# Fitting a nanobody to a head-tail adaptor protein

How do you grip a surface where tyrosine rings, aliphatic side chains and charged groups lie side by side? Burying nonpolar atoms pays, but stripping water from polar ones costs energy unless they find new partners. A site on the head-tail adaptor protein from Clostridiaceae poses this problem.

The target sequence, possibly one domain of the protein: MKGNEYYKKYIEKLINANPTDITIKRQVKTDDGYGGETVTTTSHSIKGHLYSKKTVRELLDISGQRTAFAAVAAEKLLCLPTEDIEEGDTFTVENRKYKVSLVKNYLDICQQIELTVIKT

The starting nanobody: QVQLQESGGGLVQAGGSLRLSCAASGNNVKYAYMGWYRQAPGKEREFVAGIFLEFEFYADSVKGRFTISRDNAKNTVYLQMNSLKPEDTAVYYCAAQWEDDYYEYWGQGTQVTVSS

Co-folded model of the target and the binder:
């Protein structure tokens, strides 16, 4: 078995053991044929694993000198490659609204999604 | 151009510990699918542990006893093996793959022998 097949298998297990069902909201702009556009919001469901990652960052000034350390928690979504998710999509989980800021694709193994939390 | 070099194998008594190292050159382990595999005599090679992104994966037979980790500054992946058992005796291989590289890379292997 190739190495990436093992990682795909374990990623699938992780998602299926810790699932979050997500309703994606996506704005779609369509040319109205008269020089304007219409905006519609579509929705569809995906499944993923919503999680938090702590990162310790060096804080640098403009000269590149270290000024401090910070612990930053970032929320991310892990989903299978077949899930339909794009930058700019939004969704709400447990009264927290998220916007998809970056989609990182890893071949046939997974998509790792960076999120921005919109305060309410 | 990618090369993987395992080290840290040896002979150890049951209940003991070893730490295996896999030093990589030619590519950055931070972005690799890195793993440890083992092969005992007369058996097929089996997955032991893997690290990808911030996730660690373990075969059921080693969960709770083995820990995989990555040191990006040294471009090295480790396998800390605790509570070793005679059935852990095998040649241990490091393997790596990058998403932008078709080939899967393997080290030469390091022998781990656990005596009772």
């Amino acid at each position: 078995m190739k190495g990436n097949e093992y990682y795909k298998k374990y990623i699938e297990k992780l998602i299926n053991a810790n699932p979050t069902d997500i309703t994606i909201k996506r704005q779609v702009k369509t040319d109205d044929g008269y020089g304007g556009e219409t905006v519609t919001t579509t929705s569809h469901s995906i499944k993923g694993h919503l999680y938090s990652k702590k990162t310790v960052r060096e804080l640098l000034d403009i000269s590149g000198q270290r000024t401090a350390f910070a612990a930053v928690a970032a929320e991310k979504l892990l989903c299978l490659p077949t899930e339909d998710i794009e930058e700019g999509d939004t969704f709400t989980v447990e009264n927290r609204k998220y916007k998809v800021s970056l989609v990182k694709n890893y071949l046939d193994i997974c998509q790792q999604i960076e999120l921005t939390v919109i305060k309410t | 151009q990618v090369q993987l070099q395992e080290s840290g194998g040896g002979l150890v008594q049951a209940g003991g510990s070893l730490r295996l190292s896999c030093a990589a050159s030619g590519n950055n382990v931070k972005y690799a699918y890195m793993g440890w595999y083992r092969q005992a005599p007369g058996k097929e090679r089996e997955f032991v542990a893997g690290i990808f992104l911030e996730f660690e994966f373990y075969a059921d037979s080693v969960k709770g006893r083995f820990t995989i980790s990555r040191d990006n500054a040294k471009n090295t992946v480790y396998l800390q093996m605790n509570s070793l058992k005679p059935e852990d005796t095998a040649v241990y291989y490091c393997a790596a793959q990058w998403e932008d590289d078709y080939y899967e890379y393997w080290g030469q292997g390091t022998q781990v022998t656990v005596s009772s």

All structures and effects on binding described here are computed predictions, not laboratory measurements. Numbering runs sequentially along each chain rather than by an antibody scheme. Mutations are always in the nanobody, and each is made on the working design, the best so far, which is replaced only when another outranks it.

## The edges of the site

What does E104I do in CDR3? It is predicted to be tolerated, with no real gain, so the starting design stays. The glutamate only grazes target G3, whereas isoleucine rests against target K2. Elsewhere, binder Q97 gains a hydrogen bond to the target's N4 backbone and binder E54 loses its salt bridge to target K53, changes that may cancel.

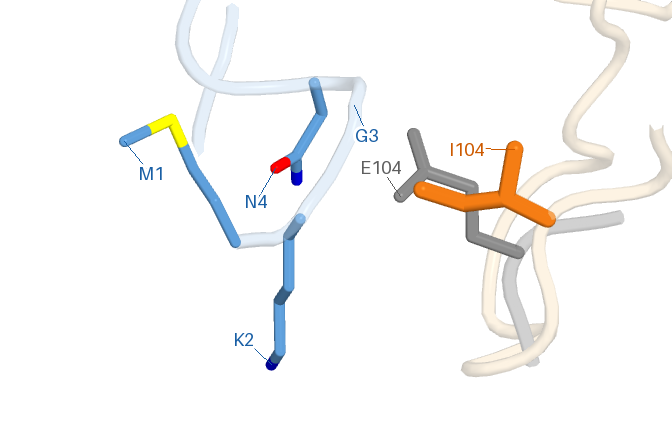
E104I beside target K2 and G3, with the old side chain gray, the new one orange and target residues blue. Here and below, any dashes link polar atoms that lie close in one sampled model; a bond that most other predictions lack is treated as absent in the text.

How does a charge reversal in CDR2, E54K, fare? It ranks worse. The glutamate hydrogen-bonds to target Y51 and Q112 and forms salt bridges with K53 and K76. The lysine design cannot be placed reliably, plausibly because those target lysines repel it.

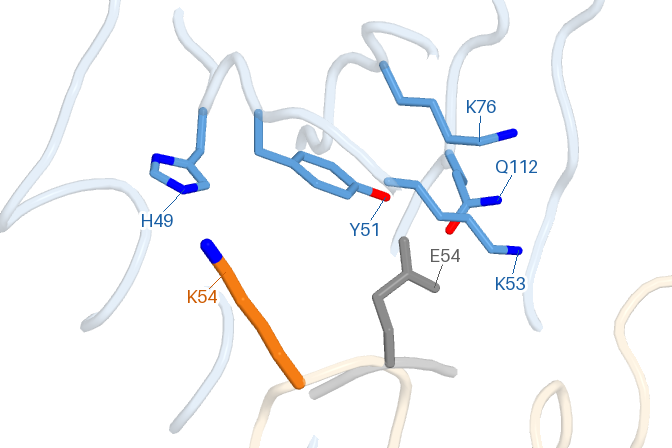
E54K among target Y51, K53, K76 and Q112.

What about F52Y+E54W? The pair is predicted to be damaging, and its binding geometry is uncertain. Tyrosine adds a hydroxyl where binder F52 meets target Y7, Y106 and C110, while tryptophan removes the charge that pairs with the target's lysines. Either could be responsible.

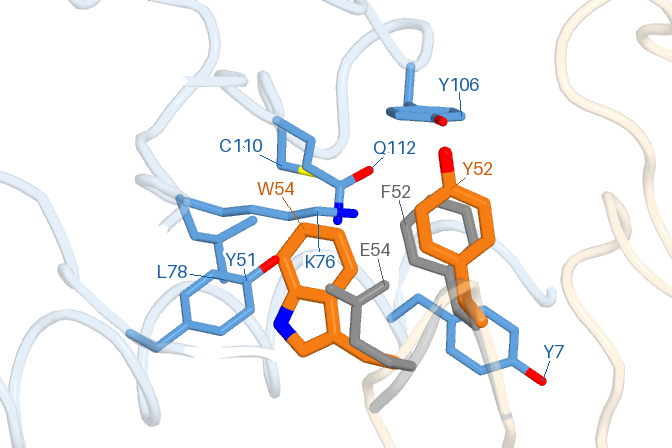
F52Y+E54W laid onto the earlier design's pose, near target Y7, Y51, K76 and Y106.

## Around the target's Y7 and Y106

How does Y33D in CDR1 affect the design? It is predicted to diminish binding. The tyrosine lies against target Y7 and I109, a largely nonpolar patch that a short, charged aspartate probably covers poorly, though no dependable pose emerges to confirm this.

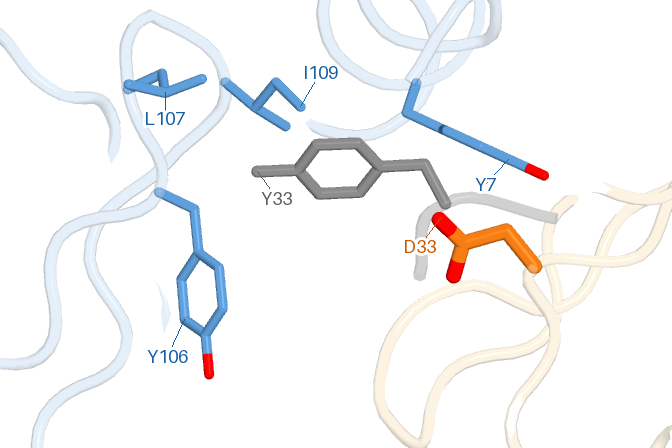
Y33D near target Y7, Y106 and I109.

What follows from E56P+E99K? This pair ranks better and enters the working design. Position 56 makes no lasting target contact before or after, and lysine at 99 keeps the glutamate's contact with target Y106 but not L107. Meanwhile, binder Y33 settles against target Y106 and hydrogen-bonds to its backbone, and binder F52 reaches target I11. Proline may stiffen CDR2, but neither mutation can be credited alone.

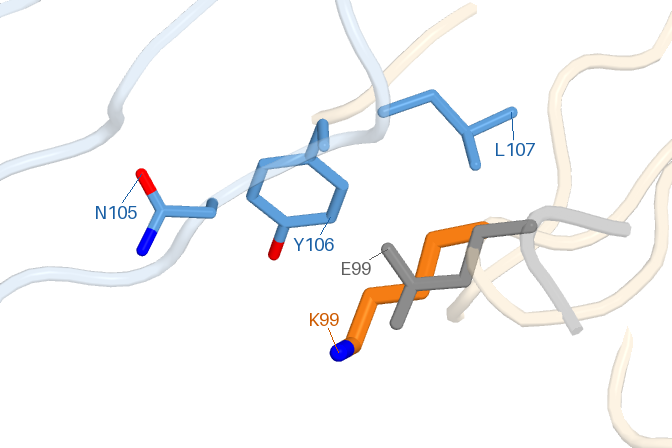
E99K beside target N105, Y106 and L107.

Where does G50D+W98P stand? It ranks worse. Aspartate hydrogen-bonds to target Y7, which the glycine only brushes, and proline gives up the tryptophan's faint touch on target L107. The nanobody shifts, and its Y33 loses hold of target Y106 and I109. The new contacts apparently do not repay that rearrangement, whichever mutation causes it.

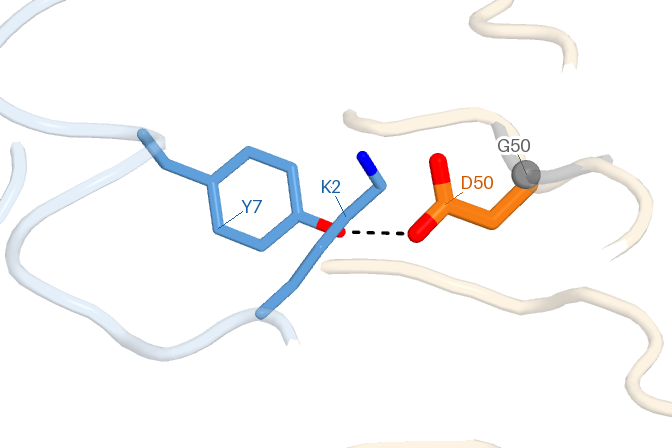
G50D near target K2 and Y7, with the old binder laid onto the new pose.

What happens with A32L in CDR1? It is predicted to boost binding greatly and is carried forward. Alanine has no steady partner, but leucine reaches target Y106 and L107, probably burying nonpolar surface on that loop. Binder Y33 also leaves target Y106 and I109 to meet G3 and hydrogen-bond to the N4 backbone, so part of the benefit may be indirect.

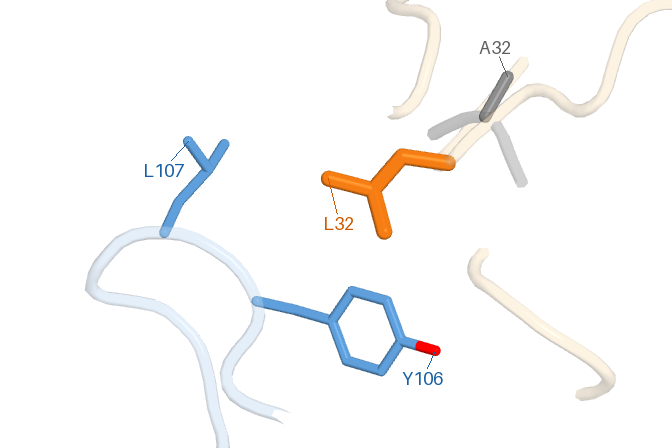
A32L beside target Y106 and L107.

Does moving a side-chain branch, as in L53I, matter? It does: the design ranks far worse. Leucine touches target Y106 and Q112, while isoleucine keeps only Y106. Branching next to the backbone may strain CDR2, since the lost contact alone hardly explains so large a drop.

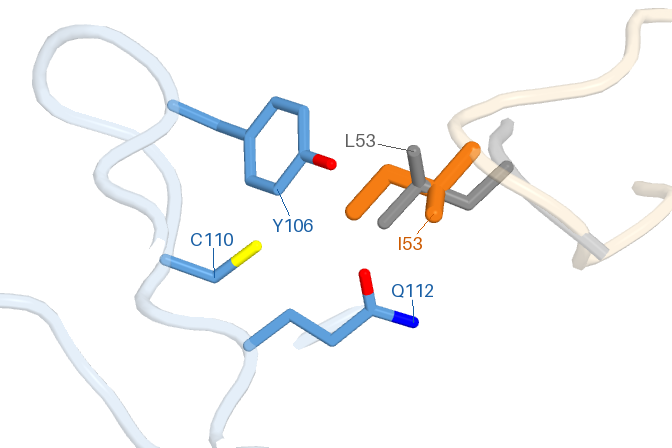
L53I near target Y106, C110 and Q112.

## Along the target's N-terminal helix

What comes of enlarging a ring with F52W? It is predicted to be severely damaging. Phenylalanine now sits between Y7 and I11 of the target's helix and I109 and C110 of its strand. Tryptophan yields no trustworthy pose, suggesting that the space is too tight for it.

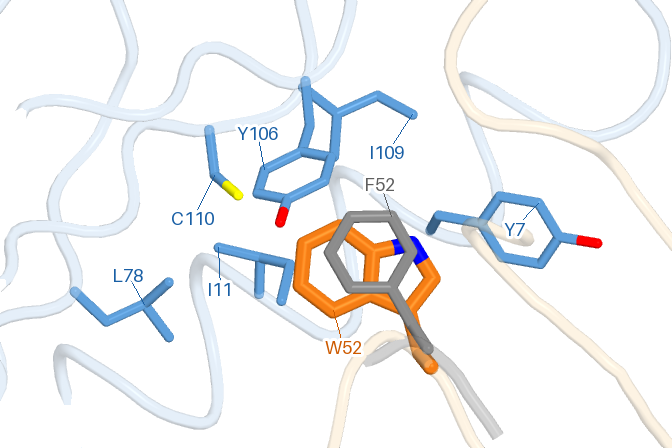
F52W among target Y7, I11, I109 and C110.

And a smaller side chain, F52L? This design also ranks far worse. Leucine retains target Y7 and I11 but misses I109 and C110, and binder Y33 loses its hydrogen bond to target N4. The position seems to need enough reach to bridge helix and strand.

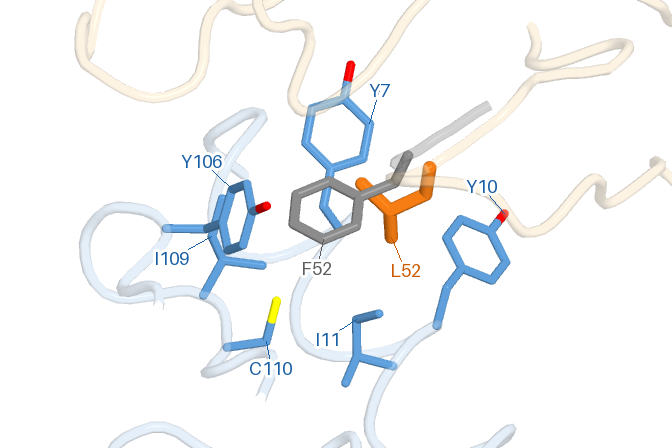
F52L among target Y7, I11, I109 and C110.

How does E104L compare with the working design? It is predicted to diminish binding. By now the glutamate hydrogen-bonds to the backbone of target G3. Leucine trades that bond for packing against G3 and Y6, and binder Y33 lets go of target G3 and N4. The earlier E104I has no such glutamate bond to lose, which may explain why it is tolerated.

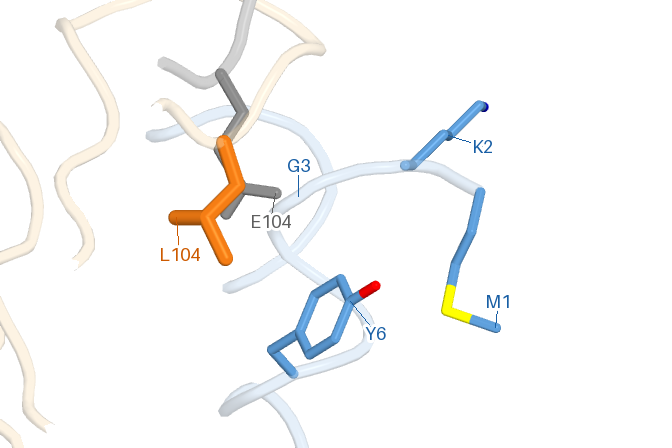
E104L near target K2, G3 and Y6.

What does the β-branched alternative F52I bring? It is predicted to be highly damaging. Like leucine, isoleucine holds target Y7 and I11 without reaching I109 or C110. The nanobody also moves, and its L32 parts from target L107. Hydrophobicity alone appears to be no substitute for the flat phenyl ring.

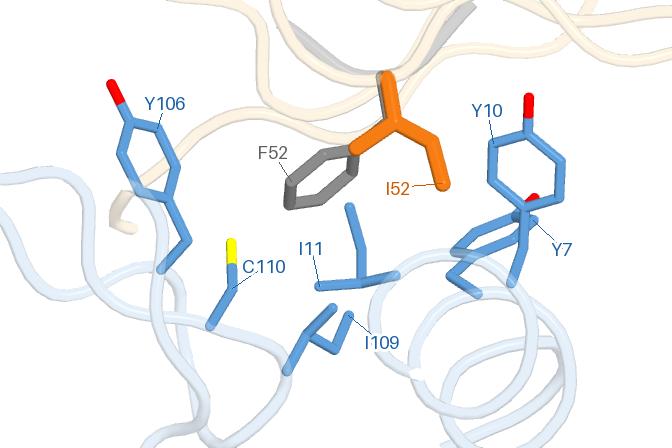
F52I among target Y7, I11, I109 and C110.

## Across the helix and strands

What if an amide replaces an acid, as in E54N? The design ranks worse. Asparagine merely skims target K53, forfeiting the hydrogen bonds to Y51 and Q112 and the salt bridge to K76. Together with the lysine and tryptophan designs, this suggests that glutamate's combination of length and negative charge suits the patch.

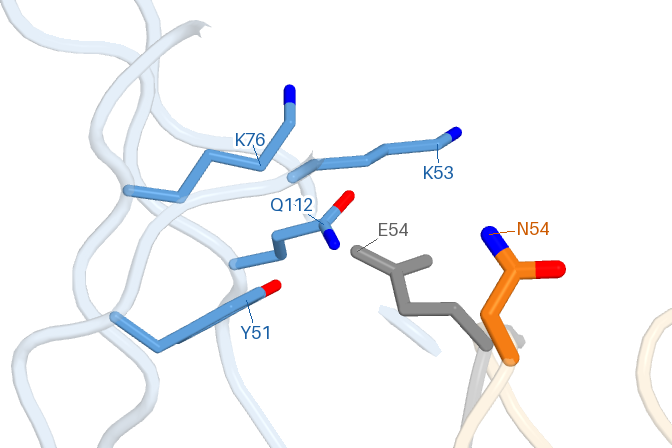
E54N near target Y51, K53, K76 and Q112.

How does F57P turn out? It is predicted to diminish binding. Phenylalanine stretches along the target helix over Y7, Y10, I11 and L14, whereas proline covers just Y7 and Y10. Binder Y37 and F47 also lose target Y6 and Y10, respectively, so the helix is probably less well buried.

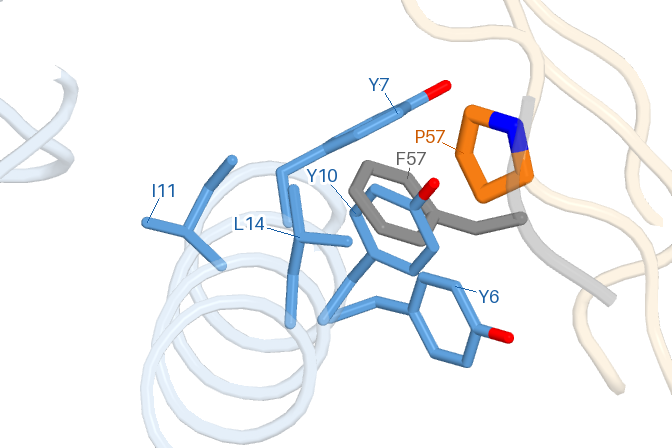
F57P beside target Y7, Y10, I11 and L14.

What does Y33I change? Little: it is predicted to be tolerated, and the working design keeps its tyrosine. Isoleucine still meets target Y7 but drops G3 and the hydrogen bond to N4. Binder L32 loses its contacts too, perhaps offset by gains such as a hydrogen bond from the binder's M34 backbone to target Y7. Set beside Y33D, this suggests that nonpolar cover matters more here than a ring.

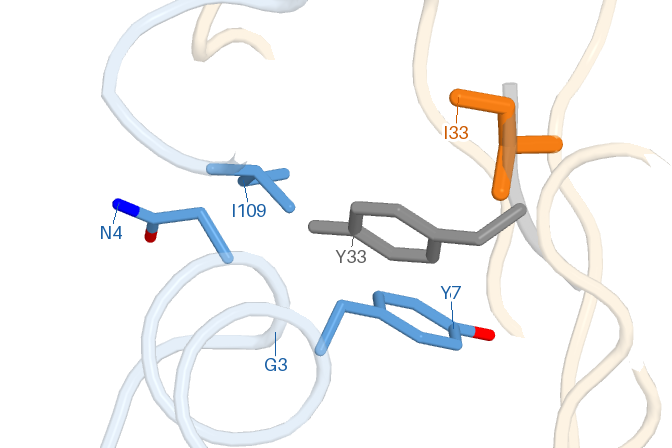
Y33I near target G3, N4, Y7 and I109.

What about redistributing bulk in CDR2 with L53W+F55I? The pair ranks far worse and leaves the complex without a well-defined pose. In the working design, binder L53 meets target Y106 and Q112, and binder F55 nestles against target L14, Y51 and L78. Crowding at the first site or a gap at the second could be at fault.

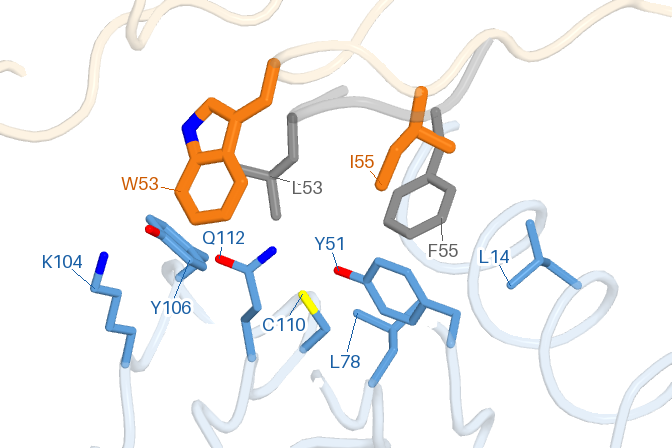
L53W+F55I among target L14, Y51, L78, Y106 and Q112.

## The target's L107 loop

What is the effect of Q97M in CDR3? It is predicted to be advantageous and joins the working design. Glutamine scarcely reaches target L107, whereas the flexible, nonpolar methionine packs against it and is probably a better match for a leucine. Binder Y102 also gains contact with L107 as binder L32 releases it.

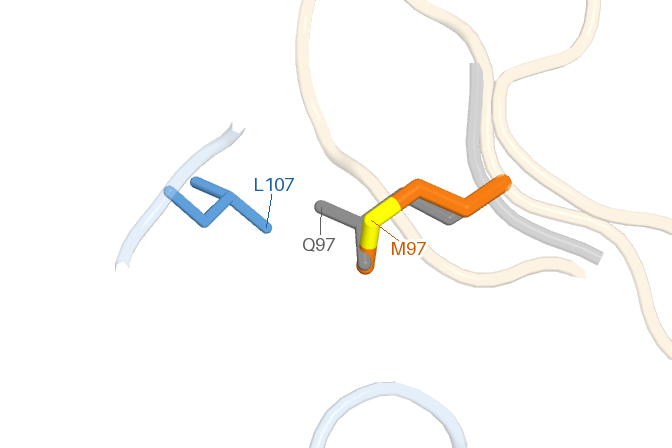
Q97M beside target L107.

## The whole interface

The best design overall carries A32L+E56P+Q97M+E99K. It ranks far better than the start, and its interface is predicted with confidence.

Its sequence: QVQLQESGGGLVQAGGSLRLSCAASGNNVKYLYMGWYRQAPGKEREFVAGIFLEFPFYADSVKGRFTISRDNAKNTVYLQMNSLKPEDTAVYYCAAMWKDDYYEYWGQGTQVTVSS

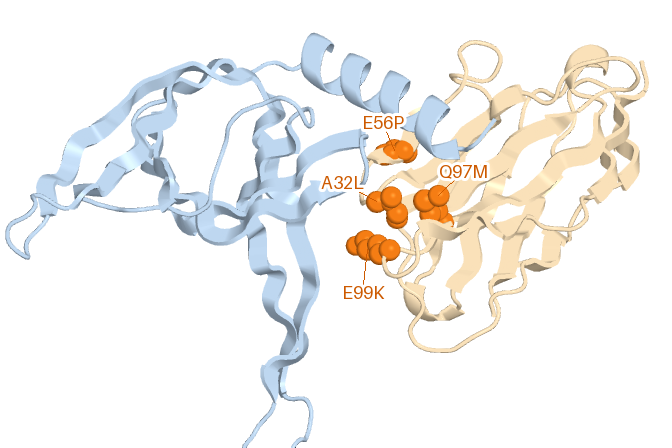
The final complex, with the target pale blue, the binder pale orange and side chains that differ from the start as orange spheres.

So what does this target want? The predictions favor an aromatic core in CDR2, with F52 bridging the target's helix and strand, F55 against target L14, Y51 and L78, and binder F57 along the helix, flanked by framework Y37 and F47. They also favor leucine at binder position 53 and glutamate at 54, facing the target's lysines and hydrogen-bond donors.

Around that core, they reward nonpolar reach toward target Y106 and L107, supplied by leucine at binder position 32 and methionine at 97. Proline at 56 and lysine at 99 are supported only as a pair. Position 33 accepts tyrosine or isoleucine, and glutamate is preferred to leucine at 104 once it bonds to the target backbone.

The predictions argue against aspartate at 33, proline at 57, losing the acid at 54, moving the branch at 53, and above all exchanging the phenyl ring at 52 for a bulkier or an aliphatic side chain.